# Nanobody swaps at the surface of a peptidylprolyl isomerase

The target is a peptidylprolyl isomerase, an enzyme that speeds cis–trans interconversion of peptide bonds preceding proline.

Target sequence: MKLTYILLICAFVAASAASDPKVKIGIKKRVENCTRKAKGGDLVHVHYRGALQDGTEFDSSYSRGTPFSFTLGARQVIKGWDQGILGMCEGEQRKLTIPPELGYGASGAGGGKIPPNAVLVFDTELVKIEPRSGSEEL

The binder is a 113-residue nanobody, starting as: DVQLVESGGGLVQPGGSLRLSCAASESFSIMDLMAWYRQGPGEQRELVAVISSGGYTNYADSVKGRFTISRDNAKNMVYLLMSNLRPEDTAVYYCNRFEHGPWGQGTQVTVSS

The target site combines aromatic residues (Tyr48, Phe58, Phe68, Phe70, Trp81, Tyr104, Phe122) with aliphatic ones (Leu43, Val77, Ile78) and polar or charged ones such as Asp59, Arg75 and Gln76. Numbering is sequential along each chain rather than by an antibody scheme. All structures and binding outcomes here are computed, not measured.

## Asn58 to His

With Asn58 to His, in CDR2, does the nanobody bind the target better or worse than the starting design?

Result: Worse; predicted binding drops. Asn58 hydrogen-bonds to the backbone of target Ala74, which a bulkier ring may fail to do. The mutant cannot be placed reliably, so its contacts are unknown.

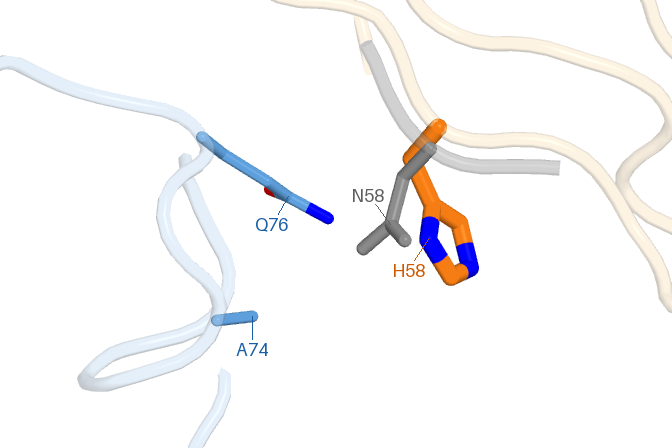
Binder Asn58 to His, with the old side chain gray, the new one orange, and target Ala74 and Gln76 blue. Throughout, dashed lines are the polar contacts of just the one model drawn; a bond that most other predictions lack is treated as absent in the text.

## Gly54 to Gln

If the binder takes Gly54 to Gln, in CDR2, does binding go down?

Result: No, predicted binding rises sharply, and this mutant becomes the running best. Glycine has no steady contact, whereas glutamine lies against target Ile78 and Tyr104 and hydrogen-bonds to the Gly103 backbone. Filling unused space probably helps, though neighboring binder contacts also rearrange.

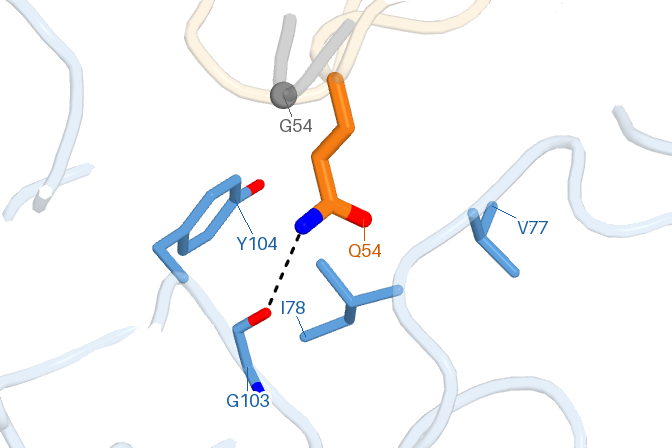
Gly54 to Gln, with target Val77, Ile78, Gly103 and Tyr104.

## Tyr56 to Lys

Imagine the running best with just Tyr56 to Lys, in CDR2. How does its affinity compare?

Result: Predicted affinity is far lower. Tyrosine both rests against target Arg75 and hydrogen-bonds to it. Lysine stays in contact but loses the bond, and its positive charge probably repels the arginine. Binder Gln54 also lets go of target Ile78 and Gly103.

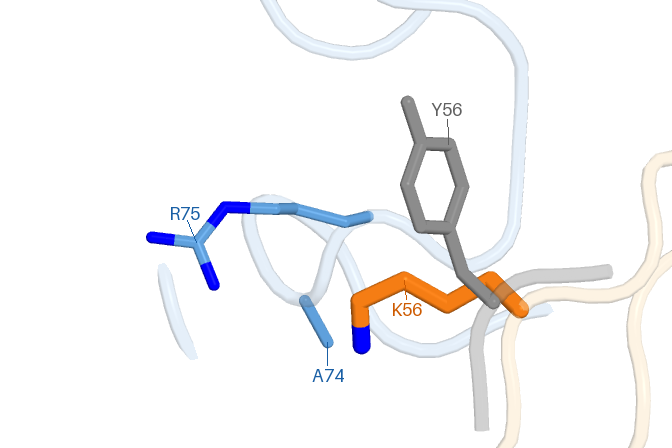
Tyr56 to Lys, with target Ala74 and Arg75.

## Leu33 to Arg

Does the Leu33 to Arg mutant, in CDR1, bind better or worse than the running best?

Result: Much worse; modelled binding falls steeply. Leucine nestles against target Phe68, Phe70 and Gln76, a largely aromatic patch where burying a charge is probably costly. No dependable pose emerges for the mutant.

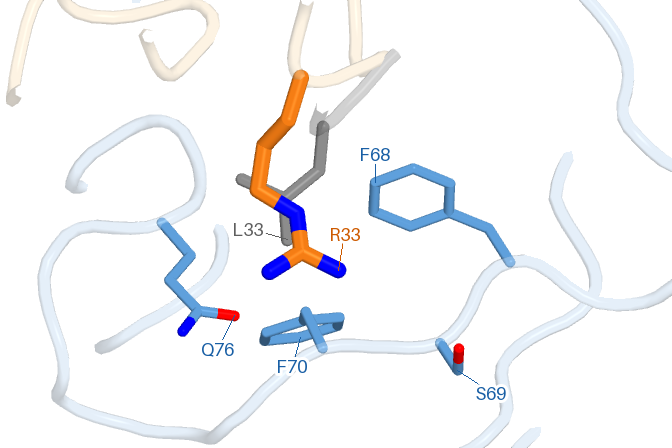
Leu33 to Arg, with target Phe68, Ser69, Phe70 and Gln76.

## Leu33 to Phe

Does binding fall if the binder instead takes Leu33 to Phe?

Result: Yes, it is predicted to fall greatly. Phenylalanine keeps leucine's contacts with target Phe68 and Gln76 but loses Phe70, and the binder shifts. The ring seems too bulky, suggesting that hydrophobicity alone is insufficient.

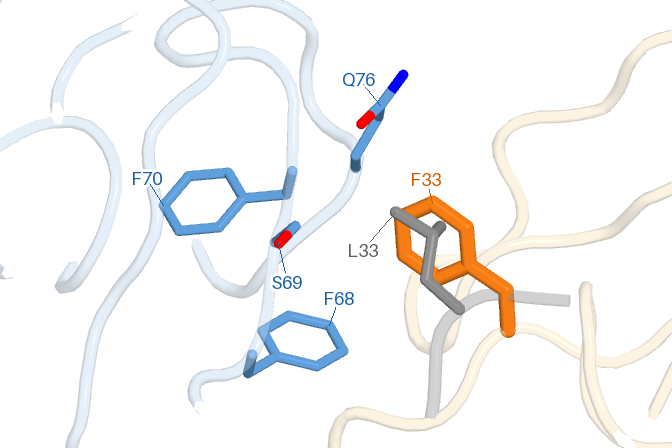
Leu33 to Phe, with target Phe68, Ser69, Phe70 and Gln76.

## Phe98 to Trp

Suppose a mutant differs from the running best only by Phe98 to Trp, in CDR3. How does its affinity compare?

Result: Computed affinity is much lower. Phenylalanine sits against target Leu43 and Phe70. With tryptophan, the binder adopts a different pose, and a backbone hydrogen bond to target Gln76 replaces that packing. The double ring may not fit the original spot.

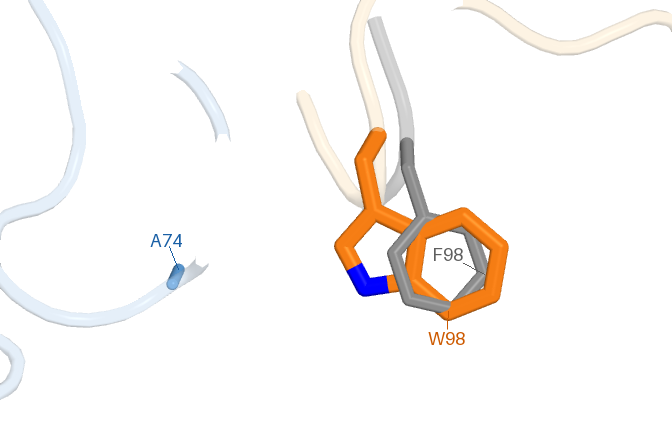
Phe98 to Trp, with target Ala74 and the old binder laid onto the new pose.

## Glu99 to Arg

Is binding better or worse with binder Glu99 to Arg, in CDR3?

Result: Worse; predicted binding weakens. Glutamate touches target Leu43 and Ser69, while arginine keeps only Leu43. The reversed charge may also be unwelcome near target Arg132.

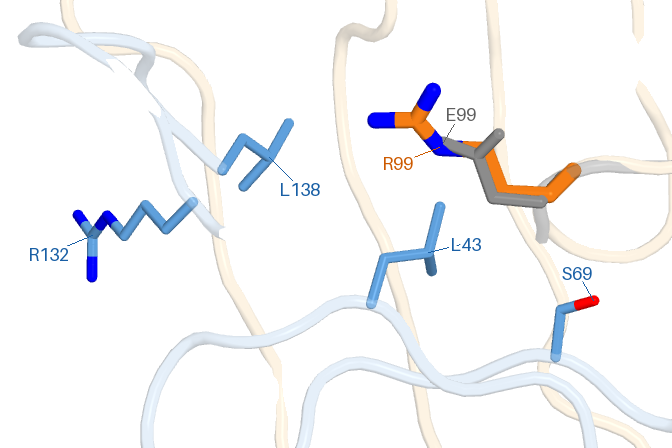
Glu99 to Arg, with target Leu43, Ser69, Arg132 and Leu138.

## Ser52 to Thr, Gln54 to Leu and His100 to Asn

If the binder takes Ser52 to Thr and Gln54 to Leu in CDR2, plus His100 to Asn in CDR3, does binding go down?

Result: Yes, modelled binding drops sharply. Threonine keeps serine's contact with target Gln76. Leucine still meets target Ile78 and Tyr104 but cannot make glutamine's hydrogen bond to Gly103. Asparagine grazes target Thr66 and Pro67, where histidine has no steady partner, and binder Tyr56 loses its packing against target Arg75. Either loss could matter, and no single swap can be blamed.

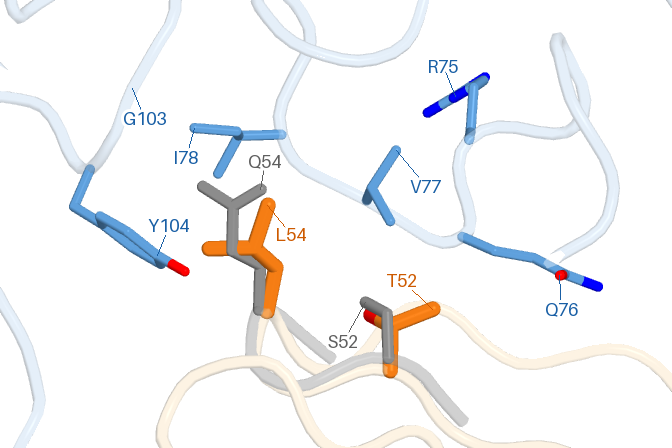
Gln54 to Leu and Ser52 to Thr, with target Arg75, Gln76, Val77, Ile78, Gly103 and Tyr104.

## Leu33 to Ile

Picture the running best with only Leu33 to Ile. How does its affinity compare?

Result: Predicted affinity is higher, making this the running best, with Gln54 retained. Both isomers touch target Phe68, Phe70 and Gln76, so the contacts do not explain the gain. Isoleucine's branching may fit more snugly, without phenylalanine's bulk or arginine's charge.

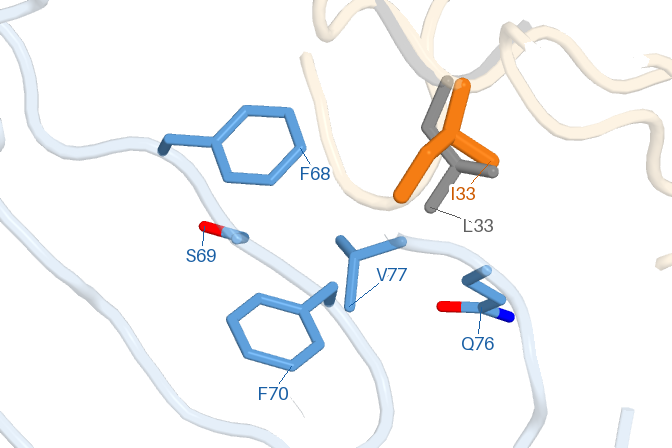
Leu33 to Ile, with target Phe68, Ser69, Phe70, Gln76 and Val77.

## Val50 to Leu, Gln54 to Phe and Arg97 to His

Does a mutant with Val50 to Leu and Gln54 to Phe in CDR2, plus Arg97 to His in CDR3, bind better or worse?

Result: Worse; computed binding declines. Leucine keeps valine's contact with target Gln76 but loses Leu138. Phenylalanine meets target Gln76, Val77 and Ile78, giving up glutamine's Gly103 bond and Tyr104 packing. Histidine removes a like charge near target Arg64 but finds no steady contact. The losses may outweigh that relief, though the swaps' effects cannot be separated.

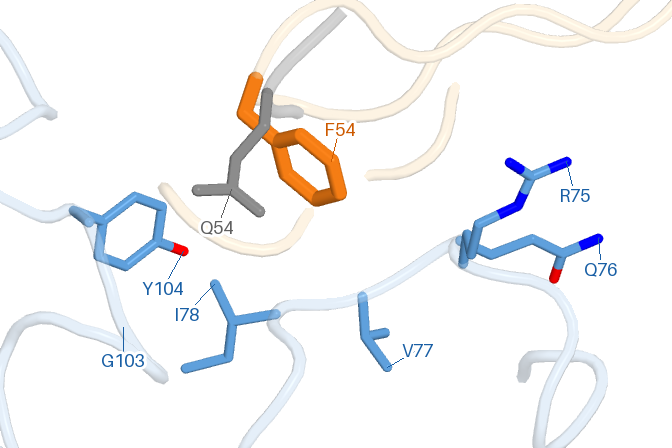
Gln54 to Phe, with target Arg75, Gln76, Val77, Ile78, Gly103 and Tyr104.

## Ile30 to Ser

Does binding drop with binder Ile30 to Ser, in CDR1?

Result: No, predicted binding holds about steady, and the running best keeps Ile30. Isoleucine touches target Phe58, Tyr104, Gly110, Lys113 and Ile114. Serine trades that packing for a backbone hydrogen bond to target Tyr104, which may compensate.

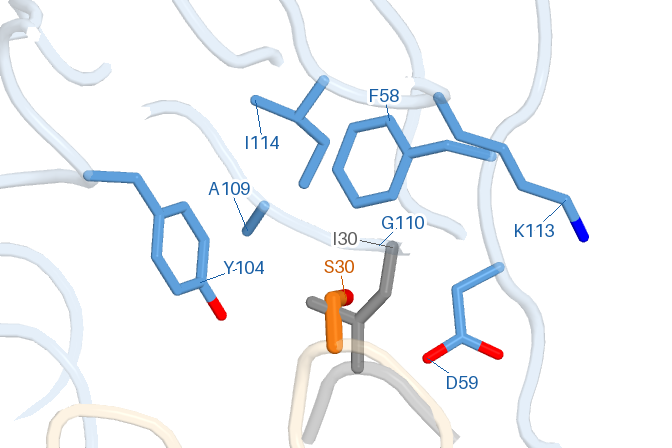
Ile30 to Ser, with target residues including Phe58, Tyr104, Gly110, Lys113 and Ile114.

## Met31 to Lys, Val50 to Leu and Arg97 to Trp

Imagine the running best with one swap per CDR: Met31 to Lys, Val50 to Leu and Arg97 to Trp. How does its affinity compare?

Result: Expected affinity is far lower, and the mutant has no trustworthy pose. In the running best, Met31 sits among target Tyr48, Phe68, Val77 and Trp81, binder Val50 touches target Gln76 and Leu138, and binder Arg97 lies near target Arg64. A charged lysine in methionine's hydrophobic pocket is a plausible cause, but it is not tested alone.

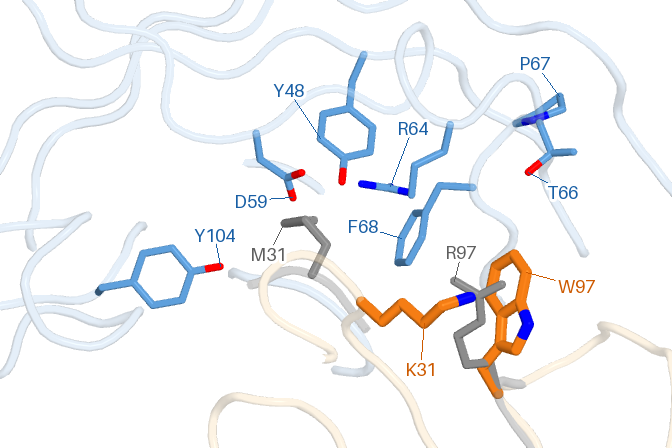
Met31 to Lys and Arg97 to Trp, laid onto the earlier design's pose, with target residues including Tyr48, Asp59, Arg64 and Phe68.

## Ile30 to Val, Ser53 to Ala and Tyr59 to His

Is binding better or worse with Ile30 to Val in CDR1, plus Ser53 to Ala and Tyr59 to His in CDR2?

Result: Better; predicted binding improves, and all three swaps join the running best. The smaller valine keeps target Phe58, Tyr104 and Ile114, exchanges Gly110 and Lys113 for Ala109, and adds a backbone hydrogen bond to Tyr104. Alanine loses serine's faint touch on target Tyr104, while histidine, like tyrosine, only brushes target Leu138. Binder Met31 now reaches target Phe122, although binder Asp61 nears the like-charged target Glu137. CDR1 may seat better, but the credit belongs to the combination.

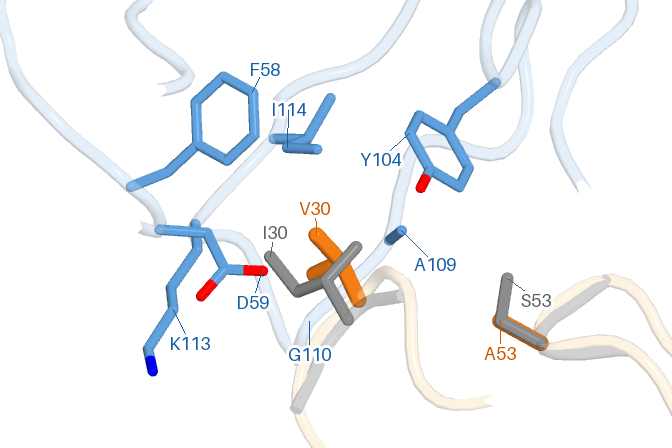
Ile30 to Val and Ser53 to Ala, with target residues including Phe58, Tyr104, Ala109 and Ile114.

## Gln54 to Met

If the binder takes Gln54 to Met, does binding go down?

Result: No, modelled binding is roughly unchanged, and Gln54 stays. In this running best, glutamine touches target Ile78 and Tyr104 without the Gly103 bond. Methionine keeps both contacts and adds target Val77, suggesting that a similarly long, flexible side chain can serve.

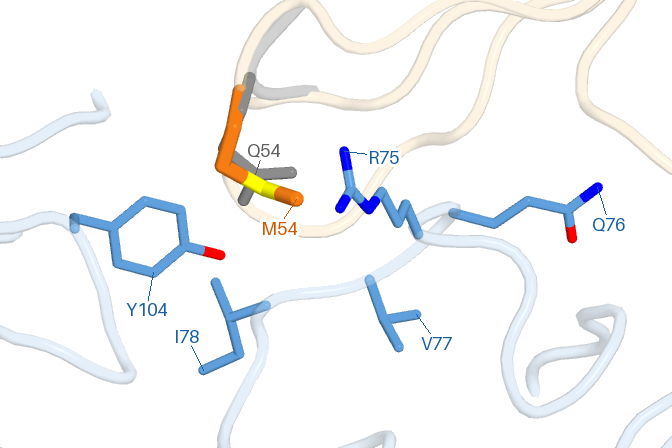
Gln54 to Met, with target Arg75, Gln76, Val77, Ile78 and Tyr104.

## Phe98 to Tyr

Suppose the running best changes only by Phe98 to Tyr. How does its affinity compare?

Result: Predicted affinity is lower. Tyrosine keeps target Phe70 and Gln76 and hydrogen-bonds to Thr71, but loses Leu43. As with tryptophan, enlarging phenylalanine seems to spoil a close hydrophobic fit.

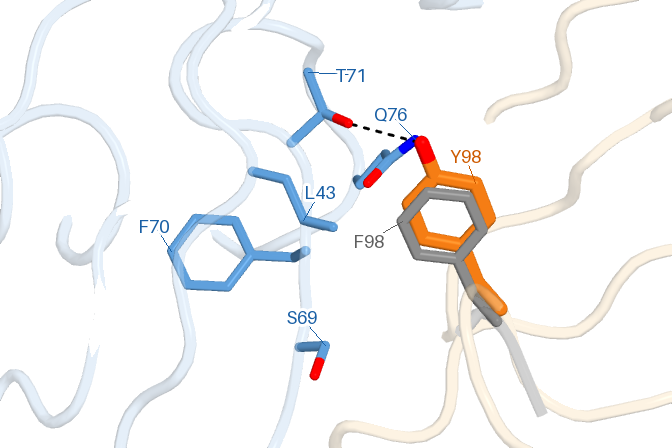
Phe98 to Tyr, with target Leu43, Ser69, Phe70, Thr71 and Gln76.

## The resulting design

The overall best carries Ile30 to Val, Leu33 to Ile, Ser53 to Ala, Gly54 to Gln and Tyr59 to His. It is predicted to bind far better than the starting design, with a confidently modelled interface.

Final sequence: DVQLVESGGGLVQPGGSLRLSCAASESFSVMDIMAWYRQGPGEQRELVAVISAQGYTNHADSVKGRFTISRDNAKNMVYLLMSNLRPEDTAVYYCNRFEHGPWGQGTQVTVSS

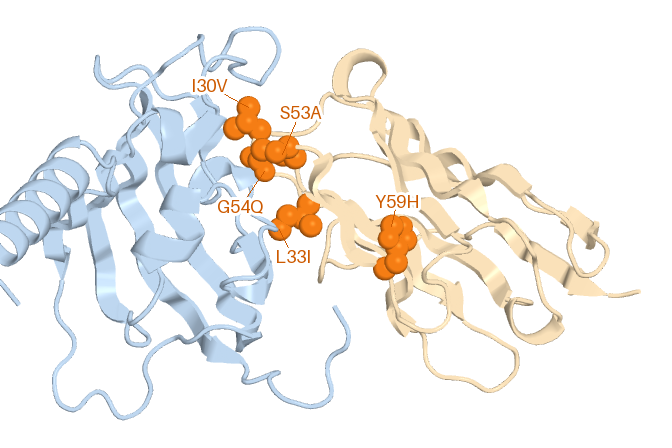
The whole final complex, with the target pale blue, the binder pale orange and side chains that differ from the start as orange spheres.

## What this target wants from a binder

The predictions favor a closely fitted hydrophobic center: binder Met31 in the target's aromatic pocket, binder Ile33 against target Phe68 and Phe70, and binder Phe98 against target Leu43 and Phe70. At binder position 54, they favor a long, flexible glutamine or methionine reaching target Ile78 and Tyr104. Binder position 30 is more tolerant, accepting isoleucine, serine or, in combination, valine.

Around that center, they favor keeping binder Asn58, Tyr56 beside target Arg75, and binder Glu99, which forms a salt bridge with target Arg132 in the final model. They disfavor positive charges at binder positions 33, 56 and 99, and possibly 31, along with histidine at 58, phenylalanine at 33 and larger aromatics at 98.